Designing a minibinder against a bacterial M67 family metallopeptidase

The starting design was a 65-residue, three-helix minibinder that lay with its second and third helices against the target, a bacterial M67 family metallopeptidase. All structures and binding effects here were computed, and only experiments could confirm them.

Target sequence: MIKLTKEIEQEIRREGEKSYPNECCGVLLGASDAQRVTTVARILPIDNAREQDEQYHRFVISADDFLAAERIARRQELEVVGFYHSHPDHPARPSEYDRAHALPFYSYIIVAVAARVAGAFTSWRLSPASKQFEQEDVDAS

Starting binder: MTFEEIDRRFDAFAKAGLEPVVQFFPDLFAAYAKEVGGDLSPESEEEFFEIIERLLKRFERYLKQ

Here is the predicted structure of the unmutated complex.
């Protein structure tokens, strides 16, 4: 399960709509408890231009972007808990490429943006056992 | 923490078949070394090991499930 405020959910949606027809992406900062319930406290938008080489979307964050996010998280007493990006005119589902390169245990939020309007908002985790993405419940309150 | 300890702890993920985790450490080290200008100072090395320790703890916590 991933928990976020309605304010953070809307922030992600707005970034997806603003970036349309291009994808947006970023890092989720927060904490996870012993029951693997993840709470998002803030987001860090990332410029995805460096990662775009004909691939439409990616879950794989660069080492440079991860280190920058970790330093910010450490200063704010938070953790990197996952990532988000938008799918312009495509479903909110991870690709096989993304599955093959995903880090386990992180949450991967996908927001579908159809004709500049944000729609499906999903979250996924790579199962260490099955090595497949499994959808997790999203609690936006 | 030592580089030898880091190698040992990431080896557990290789044995679990989690190759993206195994590849992530050298990428992180290369990126961090580039950011600080090549050679790590004692202060930079301490910071890097704290980042790596936080990462390993998260991965190890969930690997046991």
């Amino acid at each position: 399960m991933i928990k976020l405020t309605k304010e953070i959910e809307q922030e992600i949606r707005r970034e997806g709509e603003k970036s349309y027809p291009n994808e947006c992406c970023g890092v989720l900062l927060g904490a996870s408890d012993a029951q693997r319930v993840t709470t998002v406290a803030r987001i860090l938008p990332i410029d995805n231009a460096r990662e775009q080489d004909e691939q439409y979307h990616r879950f794989v964050i660069s080492a440079d972007d991860f280190l920058a996010a970790e330093r910010i998280a450490r200063r704010q007493e938070l953790e990197v808990v996952g990532f988000y990006h938008s799918h312009p005119d495509h479903p909110a589902r991870p690709s096989e490429y993304d599955r093959a390169h995903a880090l386990p245990f992180y949450s991967y939020i996908i927001v579908a943006v159809a004709a500049r309007v944000a729609g499906a908002f999903t979250s996924w985790r790579l199962s260490p056992a099955s090595k497949q993405f499994e959808q997790e419940d999203v609690d936006a309150s | 923490m030592t580089f030898e300890e880091i190698d040992r702890r990431f080896d557990a993920f290789a044995k679990a078949g989690l190759e993206p985790v195994v590849q992530f450490f050298p990428d992180l080290f290369a990126a961090y070394a580039k950011e600080v200008g090549g050679d790590l100072s004692p202060e930079s090395e301490e910071e890097f090991f704290e980042i790596i320790e936080r990462l390993l703890k998260r991965f190890e916590r969930y690997l046991k499930q």

The binder's F24, L28, Y32, I51 and L55 covered a hydrophobic patch around the target's F66 and L67. Beside it, binder E35, E47 and E50 paired with target R71 and R74. Toward the binder's C terminus, R58, F59 and Y62 met the target loop containing F105 and Y106. Each round changed the best design so far, the incumbent, and was judged against it.

Round 1. F24Y added a hydroxyl to a helix 2 ring that packed on target F66 and L103. After this change, the predicted affinity was lower, so F24 stayed. The tyrosine kept both contacts, but binder L18 lost target P104. The hydroxyl may have been costly to place among hydrophobic groups without a hydrogen-bond partner.

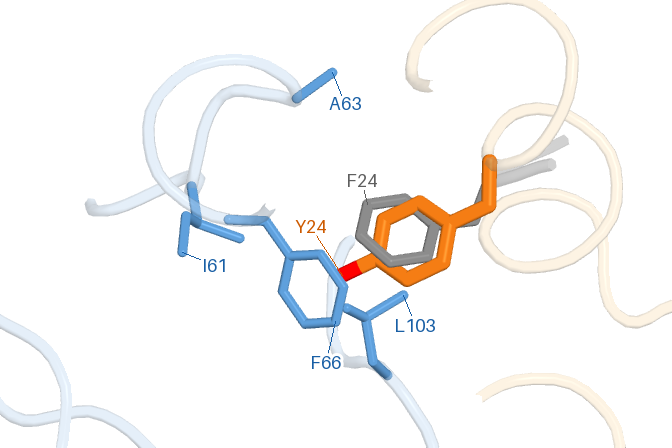
F24Y beside target F66 and L103, with the old side chain gray, the new one orange and target residues blue. The close-ups each come from a single predicted structure, whose polar contacts are dashed; the discussion ignores those that don't recur across predictions.

Round 2. R58K replaced a helix 3 arginine that hydrogen-bonded to target S32, formed a salt bridge with E79 and packed on V81 and Y106. The prediction was a better binder, which became the incumbent. Lysine kept the E79 bridge and lay against F105 and Y106. Binder L55 also reached target Y106, and the backbone of binder A16 bonded to target K131, though a few other contacts went. The slimmer side chain perhaps let its neighbors settle better.

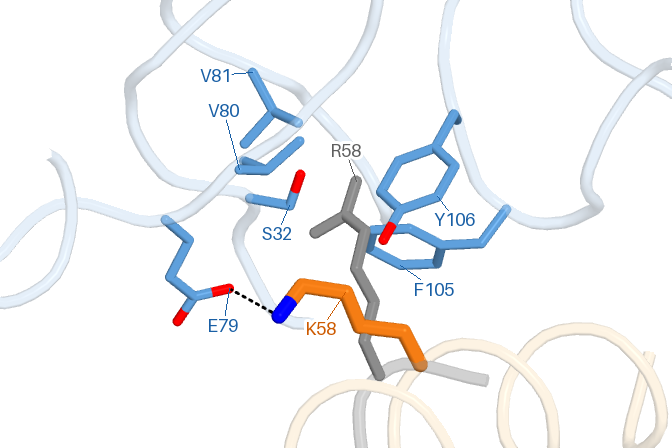
R58K with target S32, E79, V81, F105 and Y106.

Round 3. A16Q lengthened a helix 1 residue whose link to the target was that backbone hydrogen bond with K131. Given this change, the model expected essentially unaltered binding, and A16 was retained. Glutamine only grazed K131, while binder K58 and Q65 picked up polar contacts that may have offset the lost bond.

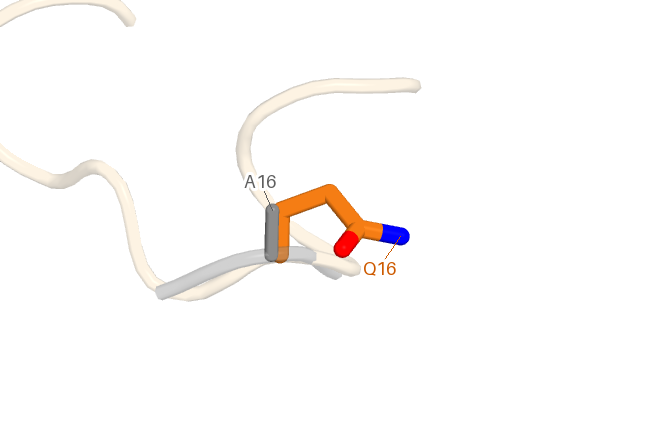
A16Q, with no target residue near enough to draw.

Round 4. K58Y put an aromatic ring in place of the lysine that paired with target E79 and rested on F105 and Y106. With it applied, predicted binding stayed about flat, so the lysine remained. Tyrosine gave up the salt bridge but hydrogen-bonded to target S32 and packed on V81 and Y106. Apparently these could stand in for the charge pair.

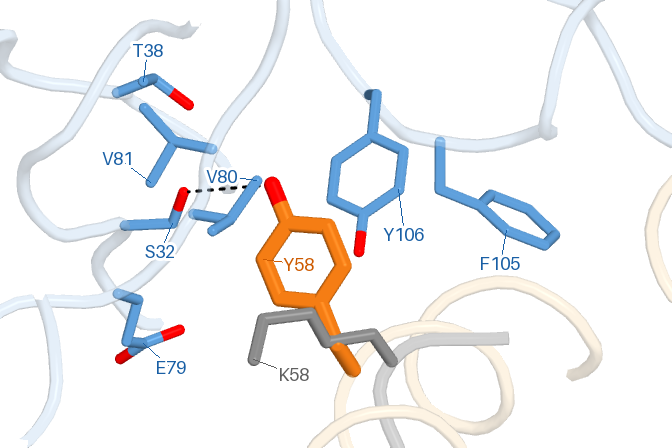
K58Y with target S32, E79, V81, F105 and Y106.

Round 5. L28W enlarged the helix 2 leucine seated against target A63, F66 and L67. It yielded a far looser binder in the model and was dropped. The binder shifted, tryptophan missed L67, and binder I51, L55 and F59 each lost a hydrophobic contact. The indole was probably too large for this central spot.

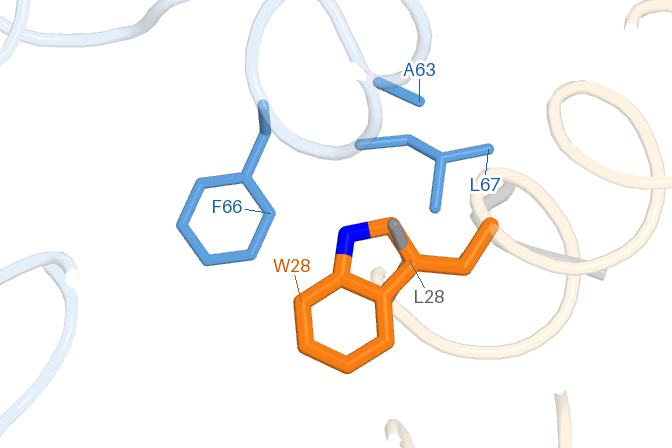
L28W against target A63, F66 and L67.

Round 6. L28V, E47A and I51M came together. Besides that same leucine, they replaced a helix 3 glutamate bridging to target R71 and R74 and an isoleucine touching target L67 and E70. Predicted binding worsened, and none was kept. Valine hardly reached A63 and F66, alanine made no lasting contact, and methionine held only L67. Thinner packing and lost charge pairs were both plausible causes, but could not be separated.

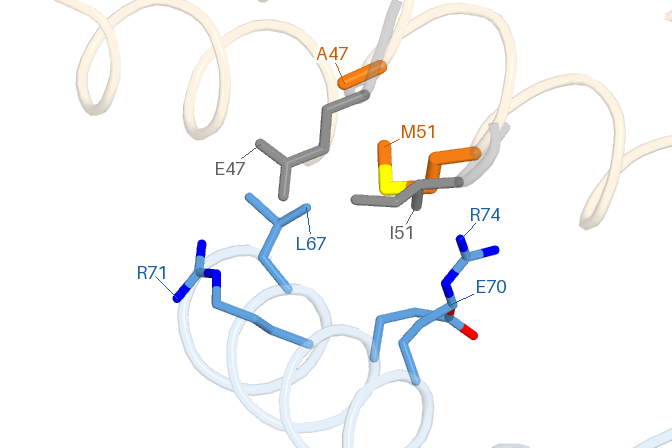
I51M and E47A near target L67, E70, R71 and R74.

Round 7. Q65V changed the binder's last residue, which leaned on target P128. Afterward the computed affinity was lower, and glutamine stayed. Valine had no consistent contact with the target, and binder K58 came off target Y106. The short, branched side chain likely lacked the necessary reach.

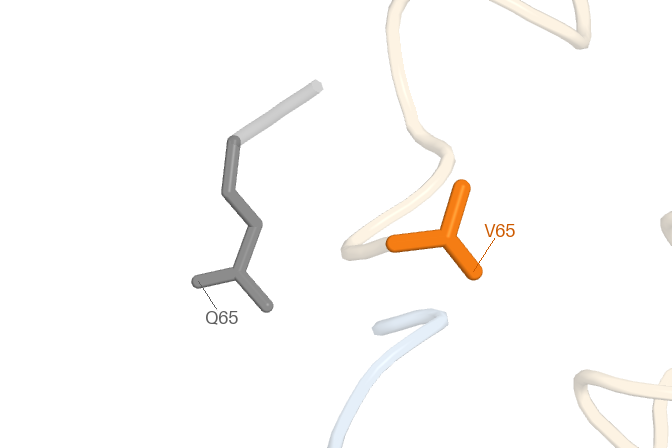
Q65V, with the old binder overlaid on the new pose and no target residue close enough to show.

Round 8. R61S shortened a helix 3 arginine that, in the incumbent, only brushed target F105. The result was a better predicted binder, and S61 joined K58 in the incumbent. Serine likewise just brushed F105. Elsewhere, binder P20 gained target A102 and binder R54 gained a bridge to target E79, while two packing contacts went. Any benefit seemed indirect, since the serine's own contacts did not explain it.

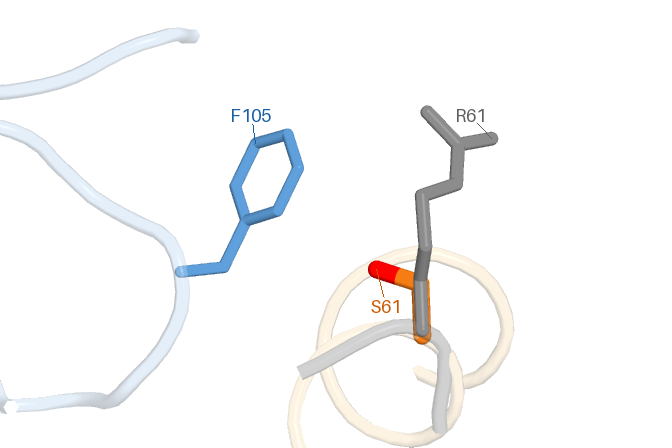
R61S beside target F105.

Round 9. R54Q, L55E and K58L all lay on helix 3. R54 had bridged to target E70 and E79 and bonded to the L78 backbone, L55 had packed on target F66, and K58 had paired with E79 and touched F105 and Y106. Given these changes, the model expected greatly diminished binding, and the set was discarded. Q54 hydrogen-bonded to target E70 and R74, and L58 touched only F105. E55 still met F66 and bonded to Y106, but sat close to the negative E70. Removing two positive charges and adding a negative one probably suited this acidic stretch poorly, though no single change could be blamed.

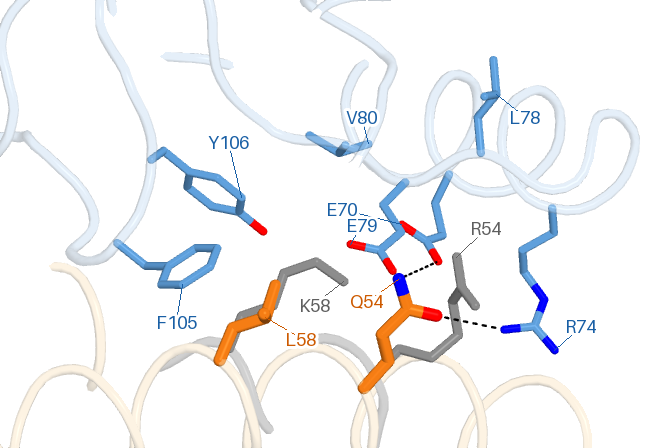
R54Q and K58L among target E70, R74, E79, F105 and Y106.

Round 10. A16Q returned, now alongside S61, with the alanine's backbone still bonded to target K131. Once it was applied, predicted binding went down, so A16 stayed. Glutamine again scarcely touched K131. Despite a few new contacts, binder Y32 lost target L67 and binder R54 lost its E79 bridge. The contrast with round 3 suggested that the effect depended on the rest of the binder.

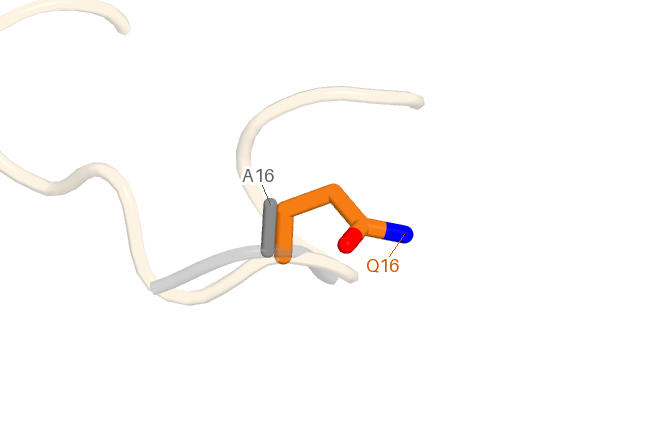
The A16Q change, with no target residue within drawing range.

Round 11. F24V, D27V and K58F replaced the ring on target F66 and L103, a helix 2 aspartate at the fringe of target A63, and the lysine paired with target E79. Together they yielded a much looser predicted binder and were not kept. The pose moved, both valines made only glancing contact, and F58 found no stable partner. Binder P20 also left target H101 and A102. Weakening two separate contact sites may have unseated the binder, although the individual effects were unknown.

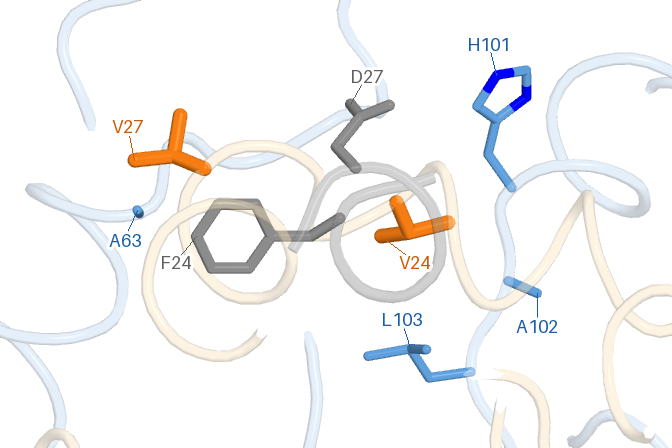
F24V and D27V near target A63, H101, A102 and L103, with the old binder overlaid on the new pose.

Round 12. F59D put an acid in place of the helix 3 ring that packed on target L103, P104 and Y106. Modelled binding worsened sharply, and F59 remained. Aspartate held no contact with the target, and binder L55 lost target F66 as well. A short, charged group presumably could not replace a broad nonpolar surface against this loop.

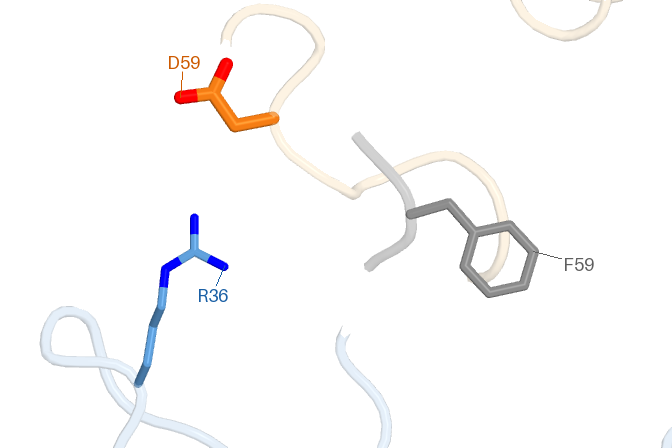
F59D with target R36, the old binder superimposed on the new pose.

Round 13. I6V and S44E changed residues in helices 1 and 3 that had no regular target contact. With them came Y62W, at a tyrosine that packed on target P104, L126, S127 and P128 and bonded to the S127 backbone. After these changes, the predicted affinity was higher, and all three entered the incumbent. V6 and E44 stayed off the target. W62 kept the tyrosine's packing, added F105 and K131, and bonded to the L126 backbone instead, while binder A16, P20 and R54 each lost a contact. The broader ring was the likeliest contributor, but it was never tested alone.

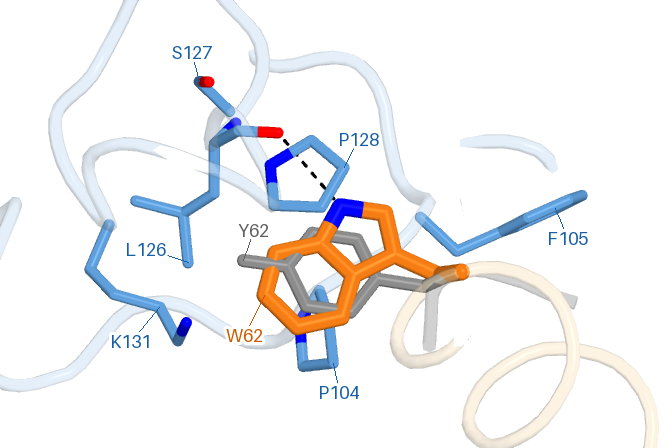
Y62W among target P104, F105, L126, S127, P128 and K131.

Round 14. K58R, W62I and Q65M replaced the lysine on target E79 and F105, the new tryptophan, and a glutamine that now bonded to target R36 and touched P128. The prediction was a worse binder, so the incumbent stood. R58 bridged to target E70 instead of E79. I62 reached R36 but lost L126, S127 and K131, and M65 merely packed on R36. Reduced coverage and lost hydrogen bonds could explain it, but round 2 made the arginine a suspect too.

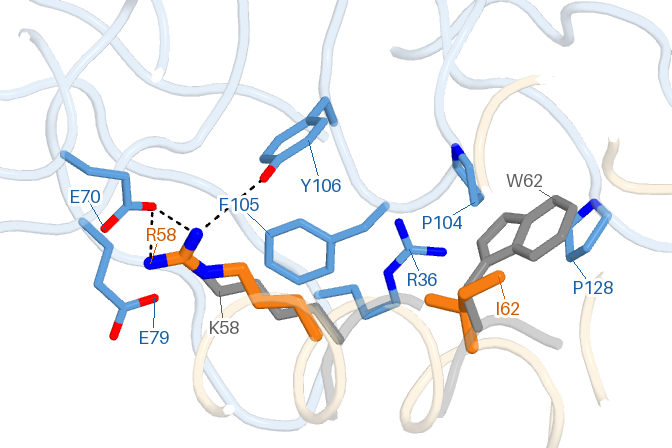
W62I and K58R with target R36, E70, E79, P104, F105 and P128.

Round 15. F24M exchanged the ring on target F66 and L103 for a flexible chain. Given this change, the model expected roughly unaltered binding, and F24 was kept. Methionine held both contacts, suggesting that the site needed nonpolar bulk more than aromaticity.

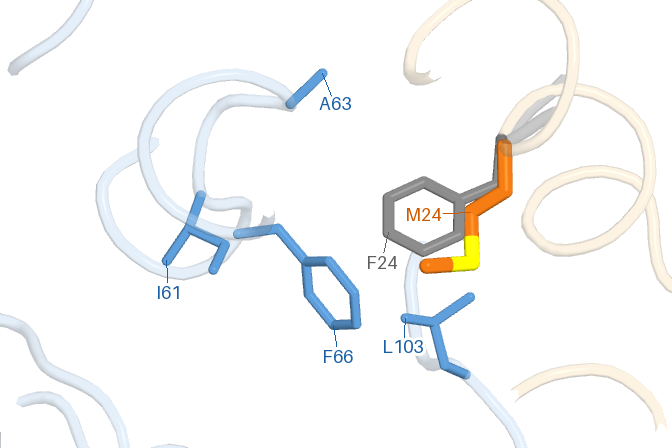
F24M beside target F66 and L103.

Round 16. L55F enlarged the helix 3 leucine resting on target F66. With it applied, computed binding went down, and leucine stayed. Phenylalanine touched the same residue and gained no new partner. Crowding was possible, but the contacts offered no clear explanation.

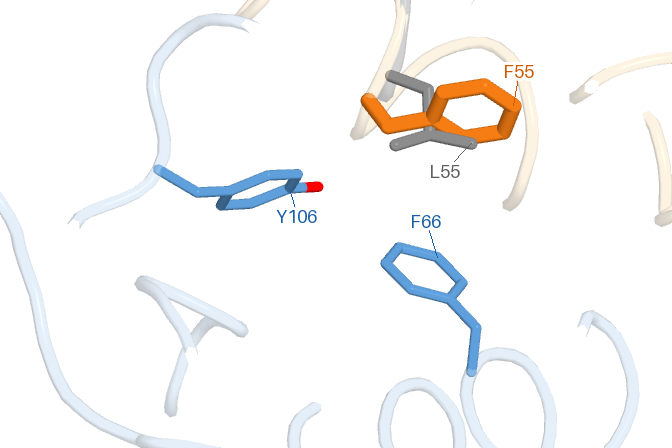
L55F near target F66 and Y106.

The best design overall came from round 13 and carried I6V, S44E, R58K, R61S and Y62W. It was predicted to bind far better than the start, with a confidently modelled interface.

Final binder: MTFEEVDRRFDAFAKAGLEPVVQFFPDLFAAYAKEVGGDLSPEEEEEFFEIIERLLKKFESWLKQ

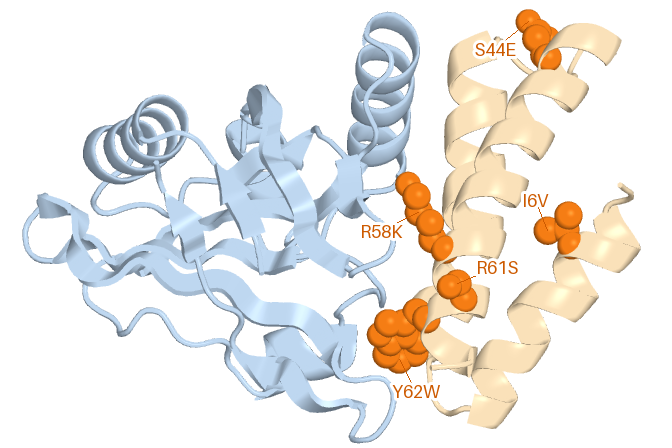
The final complex, with the target pale blue, the binder pale orange and side chains differing from the start as orange spheres.

The predictions favored a closely fitted hydrophobic center on target A63, F66 and L67, with leucine at binder positions 28 and 55 and phenylalanine or methionine at 24. Along the target's L103 to Y106 loop they favored phenylalanine at 59. The best design also spread a tryptophan at 62 from that loop to target L126 through P128.

Around this center, the favored designs set binder acids against target R71 and R74, and R54 against target E70. Position 58 did best with lysine facing target E79, or about equally with tyrosine. Serine was preferred to arginine at 61, and glutamine to valine at 65. The predictions argued against larger rings at 28 or 55, a hydroxyl on the ring at 24 and an acid at 59. Less certainly, because those changes came in groups, they disfavored shrinking 24, 28 or 62 and stripping the charge pairs from helix 3.